Designing an antibody against a bacterial FeoA-like protein

A phenylalanine on a helix stands out at this binding site, among acidic side chains and a set of strands. The target is a bacterial ferrous iron transporter FeoA-like domain-containing protein, and the binder is an antibody Fv. All structures and binding changes here are computed predictions, unconfirmed by measurement.

Target: MNCATFNNLMTSSVSLKEEYLIVPKNLSQAEINKEYMIKDVIADDKDIVDFLFTLGCFKGETITIISILAENFVITLKDARYSIDSELAAAVLL

Starting design: VH: QITLKESGPTLVKPTQTLTLTCTFSGFSRSKSLRGVSWIRQPPGKALEWLASIYRNDRIYYNPSLKSRLTVTKDTSKNQVVLTMTNMDPVDTATYYCARTLFDARQYWGQGTLVTVSS VL: DIQMTQSPSSLSTSVGDRVTITCRASQDVDIVLAWYQQKPGKAPKLLIYDADYLQSGVASRFSGSGSGTDFTFTISSLQPEDVATYFCQQSYGYPWTFGQGTKLEIK

Backbone model:
């Protein structure tokens, strides 16, 4: 392996791995006060998907966590605040 | 759709262990055991949260009572069980189980009065 | 623990009157506050969640407002069937805690 820069000058494969590792898989793993774009909403339970859609959690919408305490994620989405649990947050893919 | 019913003894002697069972019925295609909370209400007093167990098996106990409380679940029987040790007359209350939804909203069973006396 | 203080503890008023009940949290609970109605011998019934959202099937005369530490519950025009005890609950932090309740009666 050559000494292409480890400060991300080794671009193609390292960049992809770093980008994958930096982006949280879903909202339950995301940082507070950072804006994310919703990639998809996936859950085994249709009631979870239906509920998230009533809040406006659609692909391409932006979502931000305002606070997390235990199982409570207070989020803002389309200029409204909601409280959701960790299972709902995990259904929101980023 | 899903209903909850509390069952167990209505009279317990001081120092005994209380075991209460919350049974879910009325399943549809939804997963049945989302979040379940135990709450009690002493006669004429405010409600007191005891514990919550979530589908991901995380459990939270009221710190003031945690040494006396155990919550377990049996998904094959659609049951959540509360065990409370060393009962005292001050523990006389109506005990509720409640389904805790995705956003912490709670939908309560009818409750069962447990009296602790000699 | 987050203490919830409700005011008033009891209220007697007339059908058609506006009813206002307040709840104060000892710490910031953001919007994670619910209002429940409890009639004698019955389990509590959810009316308002996340401070100001009306639960499905609940009459529109009920409303909530507030965030942080100060919350208000309102019945815009009291009806005979609204005689009950009302209480708030924060579920932002553990332990979840309840207000002591407001007993509402009709003169």
């Amino acid at each position: 392996m050559n000494c292409a820069t480890f400060n991300n000058l080794m671009t193609s494969s390292v960049s992809l791995k770093e980008e994958y590792l930096i982006v949280p898989k879903n909202l339950s793993q995301a940082e507070i006060n950072k804006e994310y774009m919703i990639k998809d909403v996936i859950a085994d339970d249709k009631d979870i998907v239906d509920f998230l859609f009533t809040l406006g959690c659609f692909k391409g919408e932006t979502i931000t966590i305002i606070s997390i305490l235990a199982e409570n994620f207070v989020i803002t989405l389309k200029d409204a605040r909601y409280s959701i649990d960790s299972e709902l947050a995990a259904a929101v893919l980023l | 759709q899903i209903t909850l019913k509390e069952s167990g003894p209505t009279l317990v002697k001081p120092t005994q262990t209380l075991t209460l069972t919350c049974t879910f019925s009325g399943f549809s295609r939804s997963k049945s055991l989302r979040g379940v909370s135990w709450i009690r209400q002493p006669p004429g007093k405010a409600l007191e949260w005891l514990a919550s167990i979530y589908r991901n098996d995380r459990i939270y106990y009221n710190p003031s009572l945690k040494s006396r409380l155990t919550v377990t679940k049996d998904t094959s029987k659609n049951q959540v069980v509360l065990t409370m040790t060393n009962m005292d007359p001050v523990d006389t209350a109506t005990y509720y189980c409640a389904r805790t939804l995705f956003d912490a909203r709670q939908y309560w069973g009818q409750g069962t009065l447990v009296t602790v006396s000699s | 623990d987050i203490q919830m203080t409700q005011s008033p503890s009891s209220l007697s008023t007339s059908v058609g009157d506006r009813v206002t009940i307040t709840c104060r949290a000892s710490q910031d609970v953001d919007i994670v506050l619910a209002w429940y109605q409890q009639k004698p011998g019955k389990a509590p019934k959810l009316l308002i969640y996340d401070a100001d959202y009306l639960q499905s099937g609940v009459a529109s005369r009920f409303s909530g407002s507030g965030s942080g530490t100060d919350f208000t519950f309102t019945i815009s025009s009291l009806q005979p069937e609204d005689v009950a005890t009302y209480f708030c609950q924060q579920s932002y932090g553990y332990p979840w805690t309840f207000g002591q309740g407001t007993k509402l009666e009709i003169k």

H: and L: mark the antibody's heavy and light chains, each numbered sequentially; unprefixed residues belong to the target. Initially, heavy-chain arginines pair with Asp45, Glu71 and Glu87, H:Phe102 meets that phenylalanine, Phe51, and the light chain covers the strands. Each mutant is made from and compared with the best design so far, called the reference.

1. What does changing L:Ile31 to Trp in CDR-L1 do? Result: The predicted effect is strongly negative. The isoleucine rests against Arg81 and Tyr82, whereas the mutant cannot be placed reliably on the target. The indole may be too bulky for this spot.

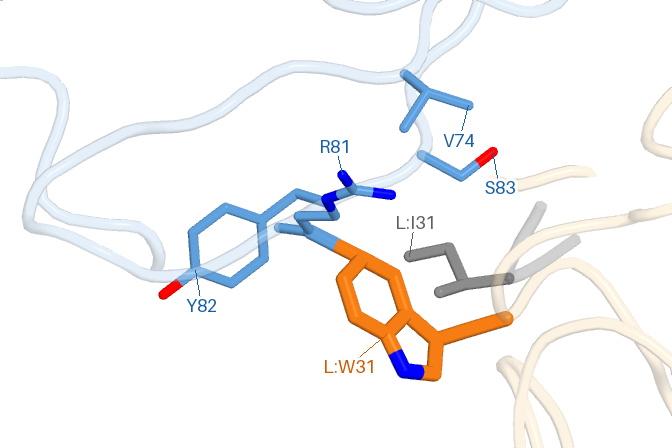
L:Ile31 to Trp near Arg81 and Tyr82, with the old side chain gray, the new one orange and target residues blue. Here and below, any dashes link polar atoms that lie close in one sampled model; the text goes by what most predictions agree on, which may be fewer bonds.

2. How does H:Asp103 to Pro in CDR-H3 fare? Result: The mutant is predicted to bind better and becomes the reference. Aspartate only grazes Phe51 and Ser83, while proline settles against Asn72 and Asp85. Removing a negative charge near Asp85 and stiffening the loop may outweigh the lost hydrogen bonds from L:Ser91 to Asn72 and L:Tyr92 to Ser67.

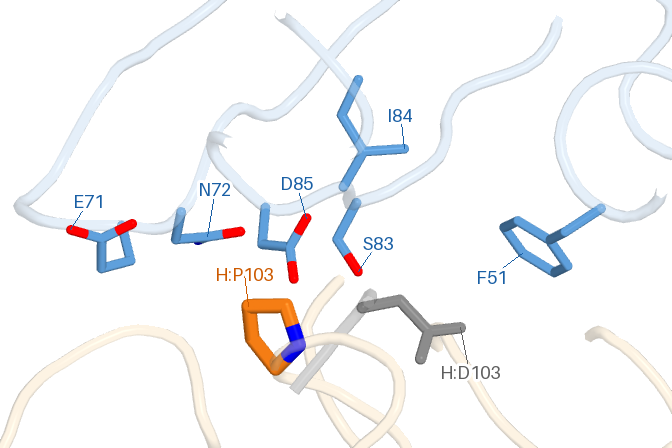
H:Asp103 to Pro, with Phe51, Asn72, Ser83 and Asp85.

3. What if H:Arg58 to His in CDR-H2 accompanies L:Ile31 to Asn? Result: The predicted effect is negative. The salt bridge from H:Arg58 to Glu71 becomes a hydrogen bond, and L:Asn31 bonds to the Arg81 backbone instead of packing against Arg81 and Tyr82. Either the lost charge pairing or the lost nonpolar contact could be responsible.

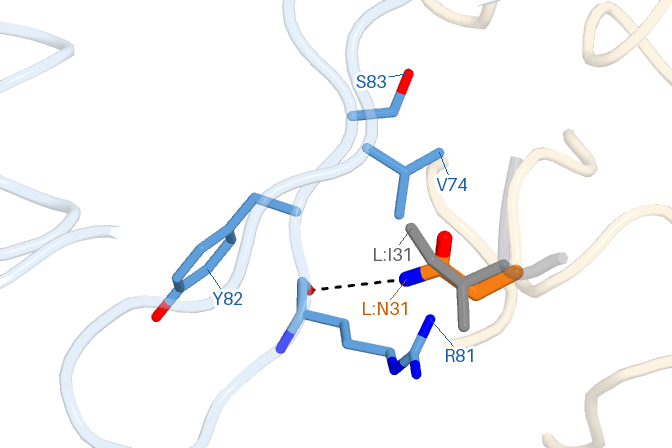
L:Ile31 to Asn, with Arg81 and Tyr82.

4. What follows from L:Val32 to Gln in CDR-L1? Result: This mutant is predicted to bind much worse. Valine fits against Asn72 and Ser83; with glutamine, no dependable model of the complex emerges. A longer, polar side chain may be hard to accommodate so close to the strands.

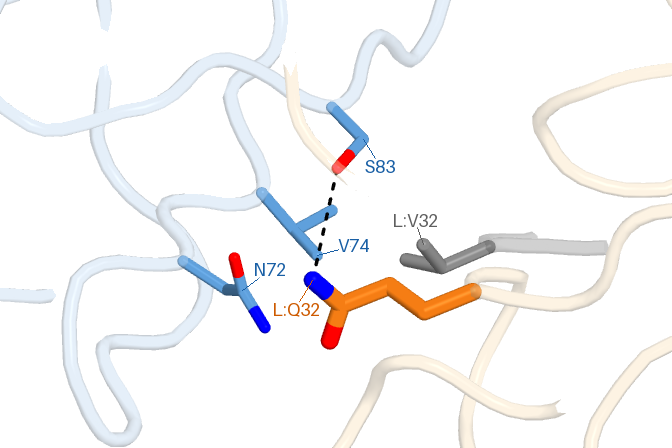
L:Val32 to Gln, with Asn72, Val74 and Ser83.

5. How does the interface respond to H:Pro103 to Arg? Result: The predicted effect is negative. Arginine leaves the proline's partners, Asn72 and Asp85, for Phe51 and Tyr82, and its backbone bonds to that of Ser83. Light-chain hydrogen bonds to Asn72 and Ser67 appear, but L:Val32 and L:Asp50 lose their packing against Ser83. The new contacts apparently do not repay the loss of proline's compact fit.

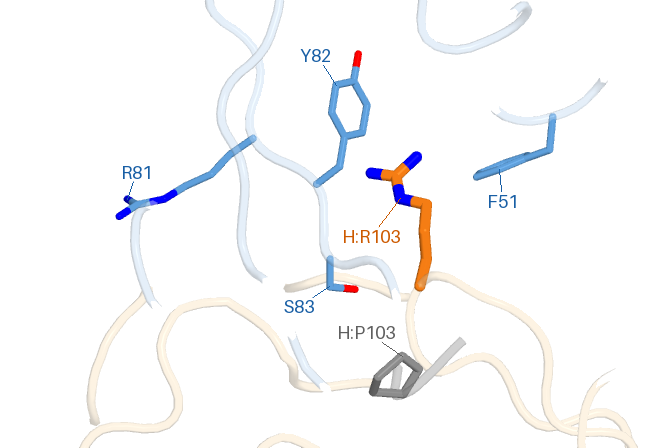
H:Pro103 to Arg near Phe51, Tyr82 and Ser83, with the old binder overlaid on the new pose.

6. What does L:Asp30 to Gly in CDR-L1 do? Result: Predicted binding is much worse. Aspartate lies against Val74 and forms a salt bridge with Arg81, while the mutant's placement is too uncertain to read contacts from. Removing the side chain may both uncover Val74 and loosen the loop.

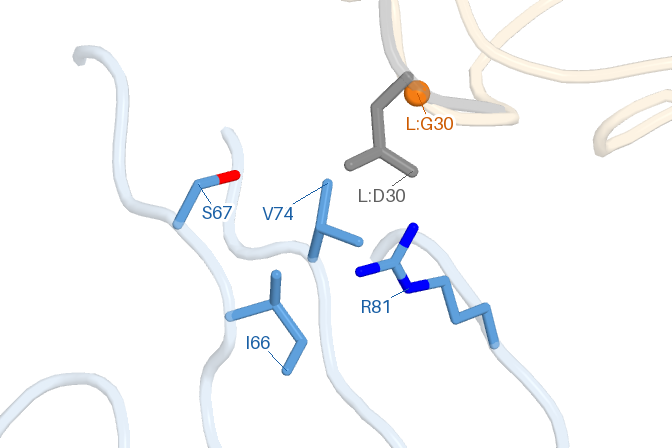
L:Asp30 to Gly near Val74 and Arg81, with the mutant overlaid on the earlier pose.

7. How do H:Phe102 to Ile in CDR-H3 and L:Ile31 to Arg fare together? Result: The predicted effect is strongly negative. H:Ile102 keeps contact with Phe51 but exchanges Leu88 for Ile84. L:Arg31 loses Tyr82 and lies against Arg81, where like charges may repel. Neither edit can be blamed alone.

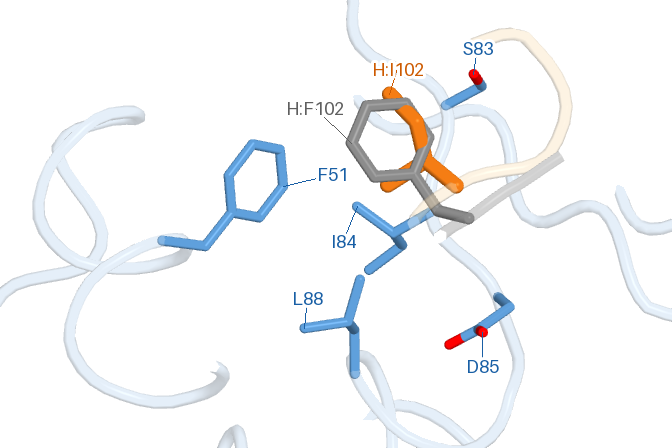
H:Phe102 to Ile, with Phe51, Ile84 and Leu88.

8. What about L:Asp30 to Val with L:Tyr53 to Arg in CDR-L2? Result: Predicted binding is essentially unchanged, and the reference stays. Valine retains Val74 but gives up the Arg81 salt bridge; arginine retains Tyr82 but drops the tyrosine's hydrogen bond to the Arg81 backbone. Elsewhere, L:Tyr92 regains its bond to Ser67, while some packing against Ile48, Ser83 and Asp85 disappears. The polar links to Arg81 thus seem replaceable.

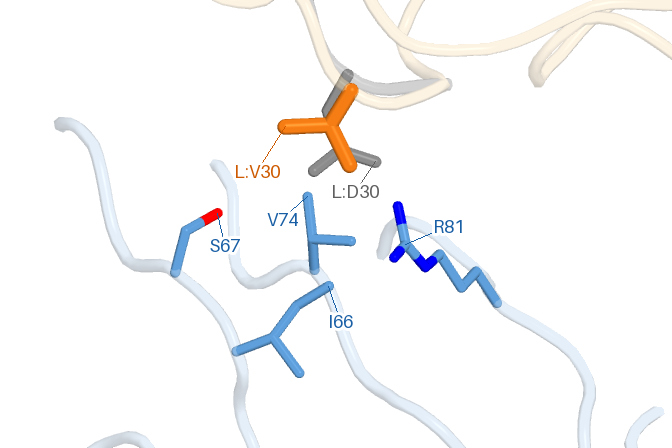
L:Asp30 to Val, with Val74 and Arg81.

9. What happens with H:Leu33 to His in CDR-H1 plus H:Phe102 to Gly? Result: The predicted effect is strongly positive, and both edits enter the reference. Neither side chain at H:33 touches the target consistently. Glycine gives up the ring's packing against Phe51 and Leu88, and its backbone hydrogen-bonds to Asp85. Meanwhile, H:Asn56 bonds to Ser86, H:Pro103 reaches Ser83, and L:Tyr92 gains a backbone bond to Asn72. Glycine may let the loop seat more closely, though an indirect contribution from histidine cannot be excluded.

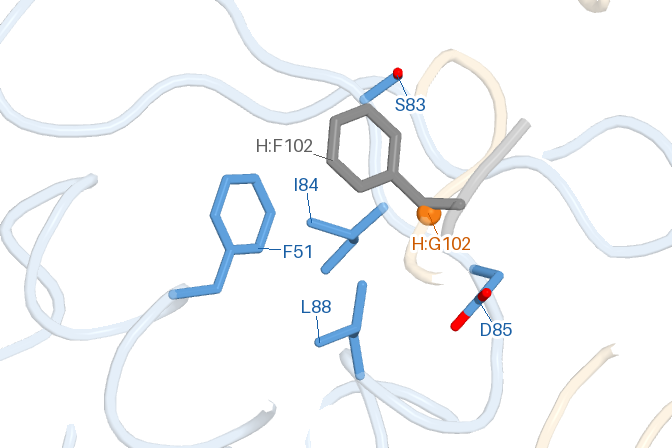
H:Phe102 to Gly, with Phe51, Asp85 and Leu88.

10. What is the effect of H:Gly35 to Arg in CDR-H1? Result: The mutant is predicted to bind worse. Glycine scarcely meets Glu87, and arginine only brushes Asp85 and Glu87. CDR-H3 gains contacts with Phe51 and Asp47, but H:Pro103 loses Asn72 and Ile84, and H:Asn56 loses Ser86. The added bulk seems to displace neighbours without earning a salt bridge itself.

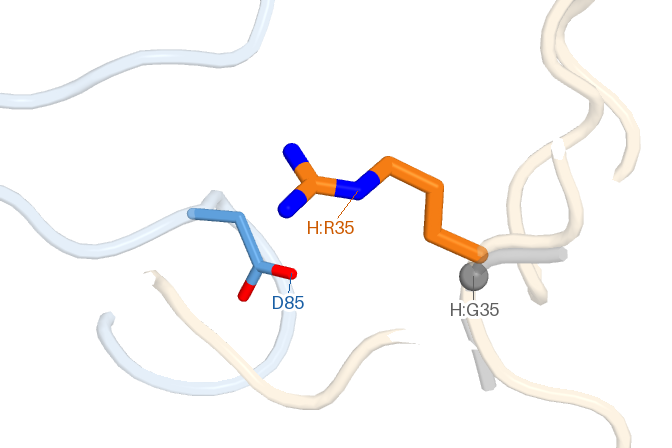
H:Gly35 to Arg, with Asp85.

11. What does H:Pro103 to Asp do in the current reference? Result: The predicted effect is strongly negative. Proline nestles against Asn72, Ser83, Ile84 and Asp85, whereas aspartate holds no lasting contact. H:Arg105 also leaves Phe51, and light-chain hydrogen bonds to Ser83 and Asn72 vanish. As in mutant 2, a carboxylate appears ill suited to the neighbourhood of Asp85.

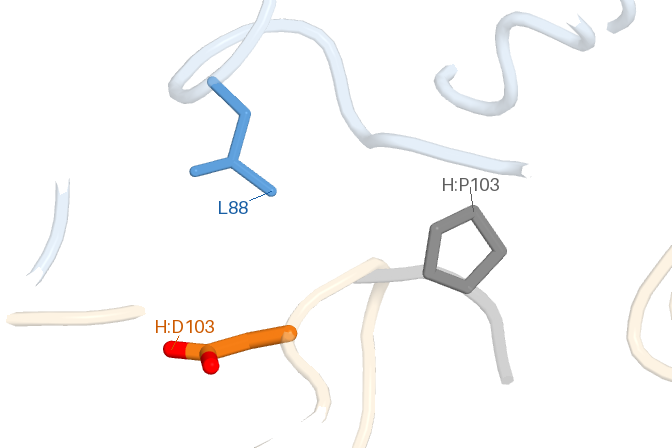
H:Pro103 to Asp, showing Leu88, with the old binder overlaid on the new pose.

12. How does H:Pro103 to Asn fare? Result: Predicted binding is worse. Asparagine replaces proline's packing with hydrogen bonds to Asn72 and Ser83, while L:Asp50 loses a bond to Ser83 and L:Tyr53 its bond to the Arg81 backbone. Since asparagine is neutral, proline's advantage probably involves shape or rigidity as well as lack of charge.

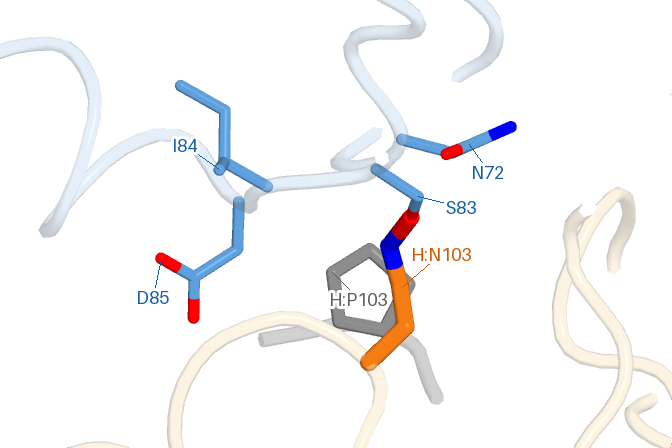
H:Pro103 to Asn, with Asn72, Ser83, Ile84 and Asp85.

13. What if H:Tyr54 to Asn in CDR-H2 joins L:Gly93 to Glu in CDR-L3? Result: The predicted effect is negative. A hydrogen bond replaces the ring's packing against Glu71, while H:Tyr60 loses its hold on Glu71 and H:Asn56 its bond to Ser86. L:Gly93 skims Leu69 and Asn72; glutamate skims only Leu69. Lost aromatic cover or added negative charge near an acidic surface could explain the outcome.

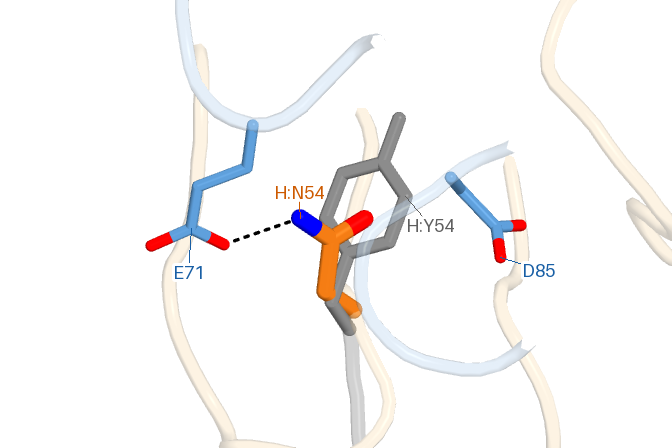
H:Tyr54 to Asn, with Glu71 and Asp85.

14. What comes of L:Asp30 to Ile with L:Tyr53 to Arg? Result: This mutant is predicted to bind better and becomes the reference. Isoleucine forfeits the salt bridge but packs against Arg81 as well as Val74. L:Arg53 keeps Tyr82 without bonding to the Arg81 backbone, and L:Tyr92 recovers its bond to Ser67. Isoleucine's extra carbon may provide reach that valine lacks in mutant 8, although the heavy chain also differs between these mutants.

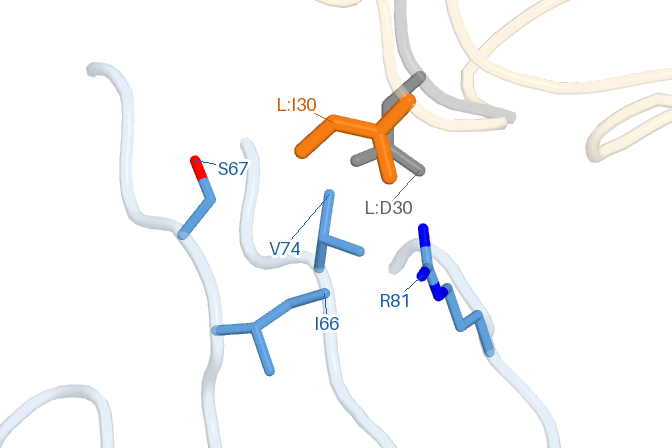
L:Asp30 to Ile, with Ser67, Val74 and Arg81.

15. How do H:Lys31 to Tyr in CDR-H1 and H:Arg105 to Gln in CDR-H3 act together? Result: The predicted effect is strongly negative. The lysine's salt bridge to Asp47 gives way to tyrosine packing against Asp44, and glutamine loses the arginine's contact with Phe51. H:Ser32 releases Asp45 and Glu87, and H:Arg34 no longer pairs with Asp85. Despite new packing by H:Tyr54 and H:Leu101, removing positive charge probably suits this acidic patch poorly.

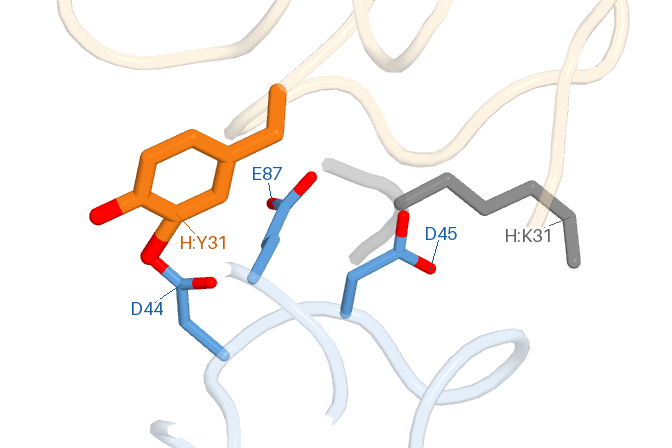
H:Lys31 to Tyr near Asp44, Asp45 and Glu87, with the old binder overlaid on the new pose.

16. What happens with H:Pro103 to Glu and its neighbour H:Ala104 to Met? Result: The mutant is predicted to bind worse. Glutamate keeps none of proline's contacts, while methionine reaches Ile48 and Phe51, where alanine only grazes Ser83. H:Arg34 gains a salt bridge to Asp45 but leaves Ile48, and H:Ser32 loses contacts with Asp45 and Glu87. An acid at H:103 is again a plausible cause, but methionine's own effect is unresolved.

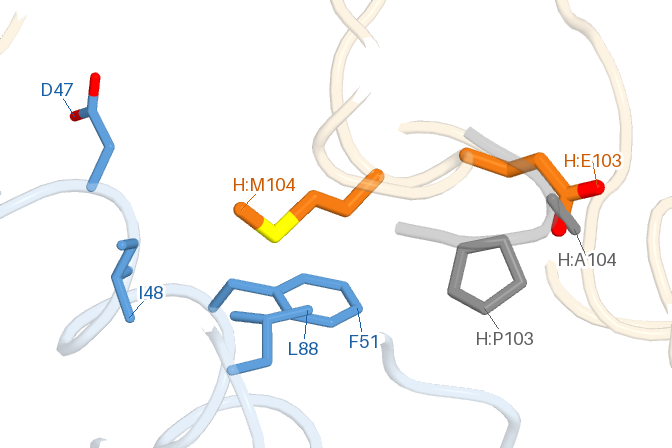
H:Pro103 to Glu and H:Ala104 to Met near Ile48 and Phe51, with the old binder overlaid on the new pose.

The best design overall is mutant 14, predicted to bind much better than the start, with a confidently modelled interface. It carries H:Leu33 to His, H:Phe102 to Gly, H:Asp103 to Pro, L:Asp30 to Ile and L:Tyr53 to Arg.

Final design: VH: QITLKESGPTLVKPTQTLTLTCTFSGFSRSKSHRGVSWIRQPPGKALEWLASIYRNDRIYYNPSLKSRLTVTKDTSKNQVVLTMTNMDPVDTATYYCARTLGPARQYWGQGTLVTVSS VL: DIQMTQSPSSLSTSVGDRVTITCRASQDVIIVLAWYQQKPGKAPKLLIYDADRLQSGVASRFSGSGSGTDFTFTISSLQPEDVATYFCQQSYGYPWTFGQGTKLEIK

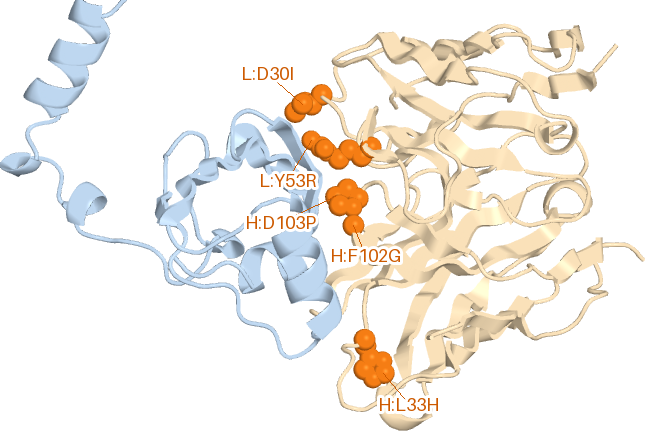
The final complex, with the target pale blue, the binder pale orange and side chains that differ from the start as orange spheres.

The predictions favor a compact CDR-H3, with proline at H:103 against Asn72 and the strand from Ser83 to Asp85. Glycine at H:102 is also favored, though tested only alongside H:His33. Phe51 is then met by H:Arg105 and L:Tyr49.

The target's acidic residues appear to want positive partners: H:Lys31 for Asp47, H:Arg34 for Asp85 and Glu87, H:Arg55 for Asp44 and Glu87, and H:Arg58 for Glu71, which H:Tyr54 and H:Tyr60 also cover. Over Val74 and the strand from Arg81 to Ser83, the models prefer branched nonpolar side chains at L:30, L:31 and L:32, with L:Ile30 tested only alongside L:Arg53. L:Asp50 and L:Tyr92 add hydrogen bonds to the strands.

The predictions argue against replacing H:Pro103, especially with aspartate, against glycine at L:30, and against bulky or polar replacements at L:31, L:32 and H:35. Paired edits also suggest keeping the positive and aromatic side chains that face the target's acids.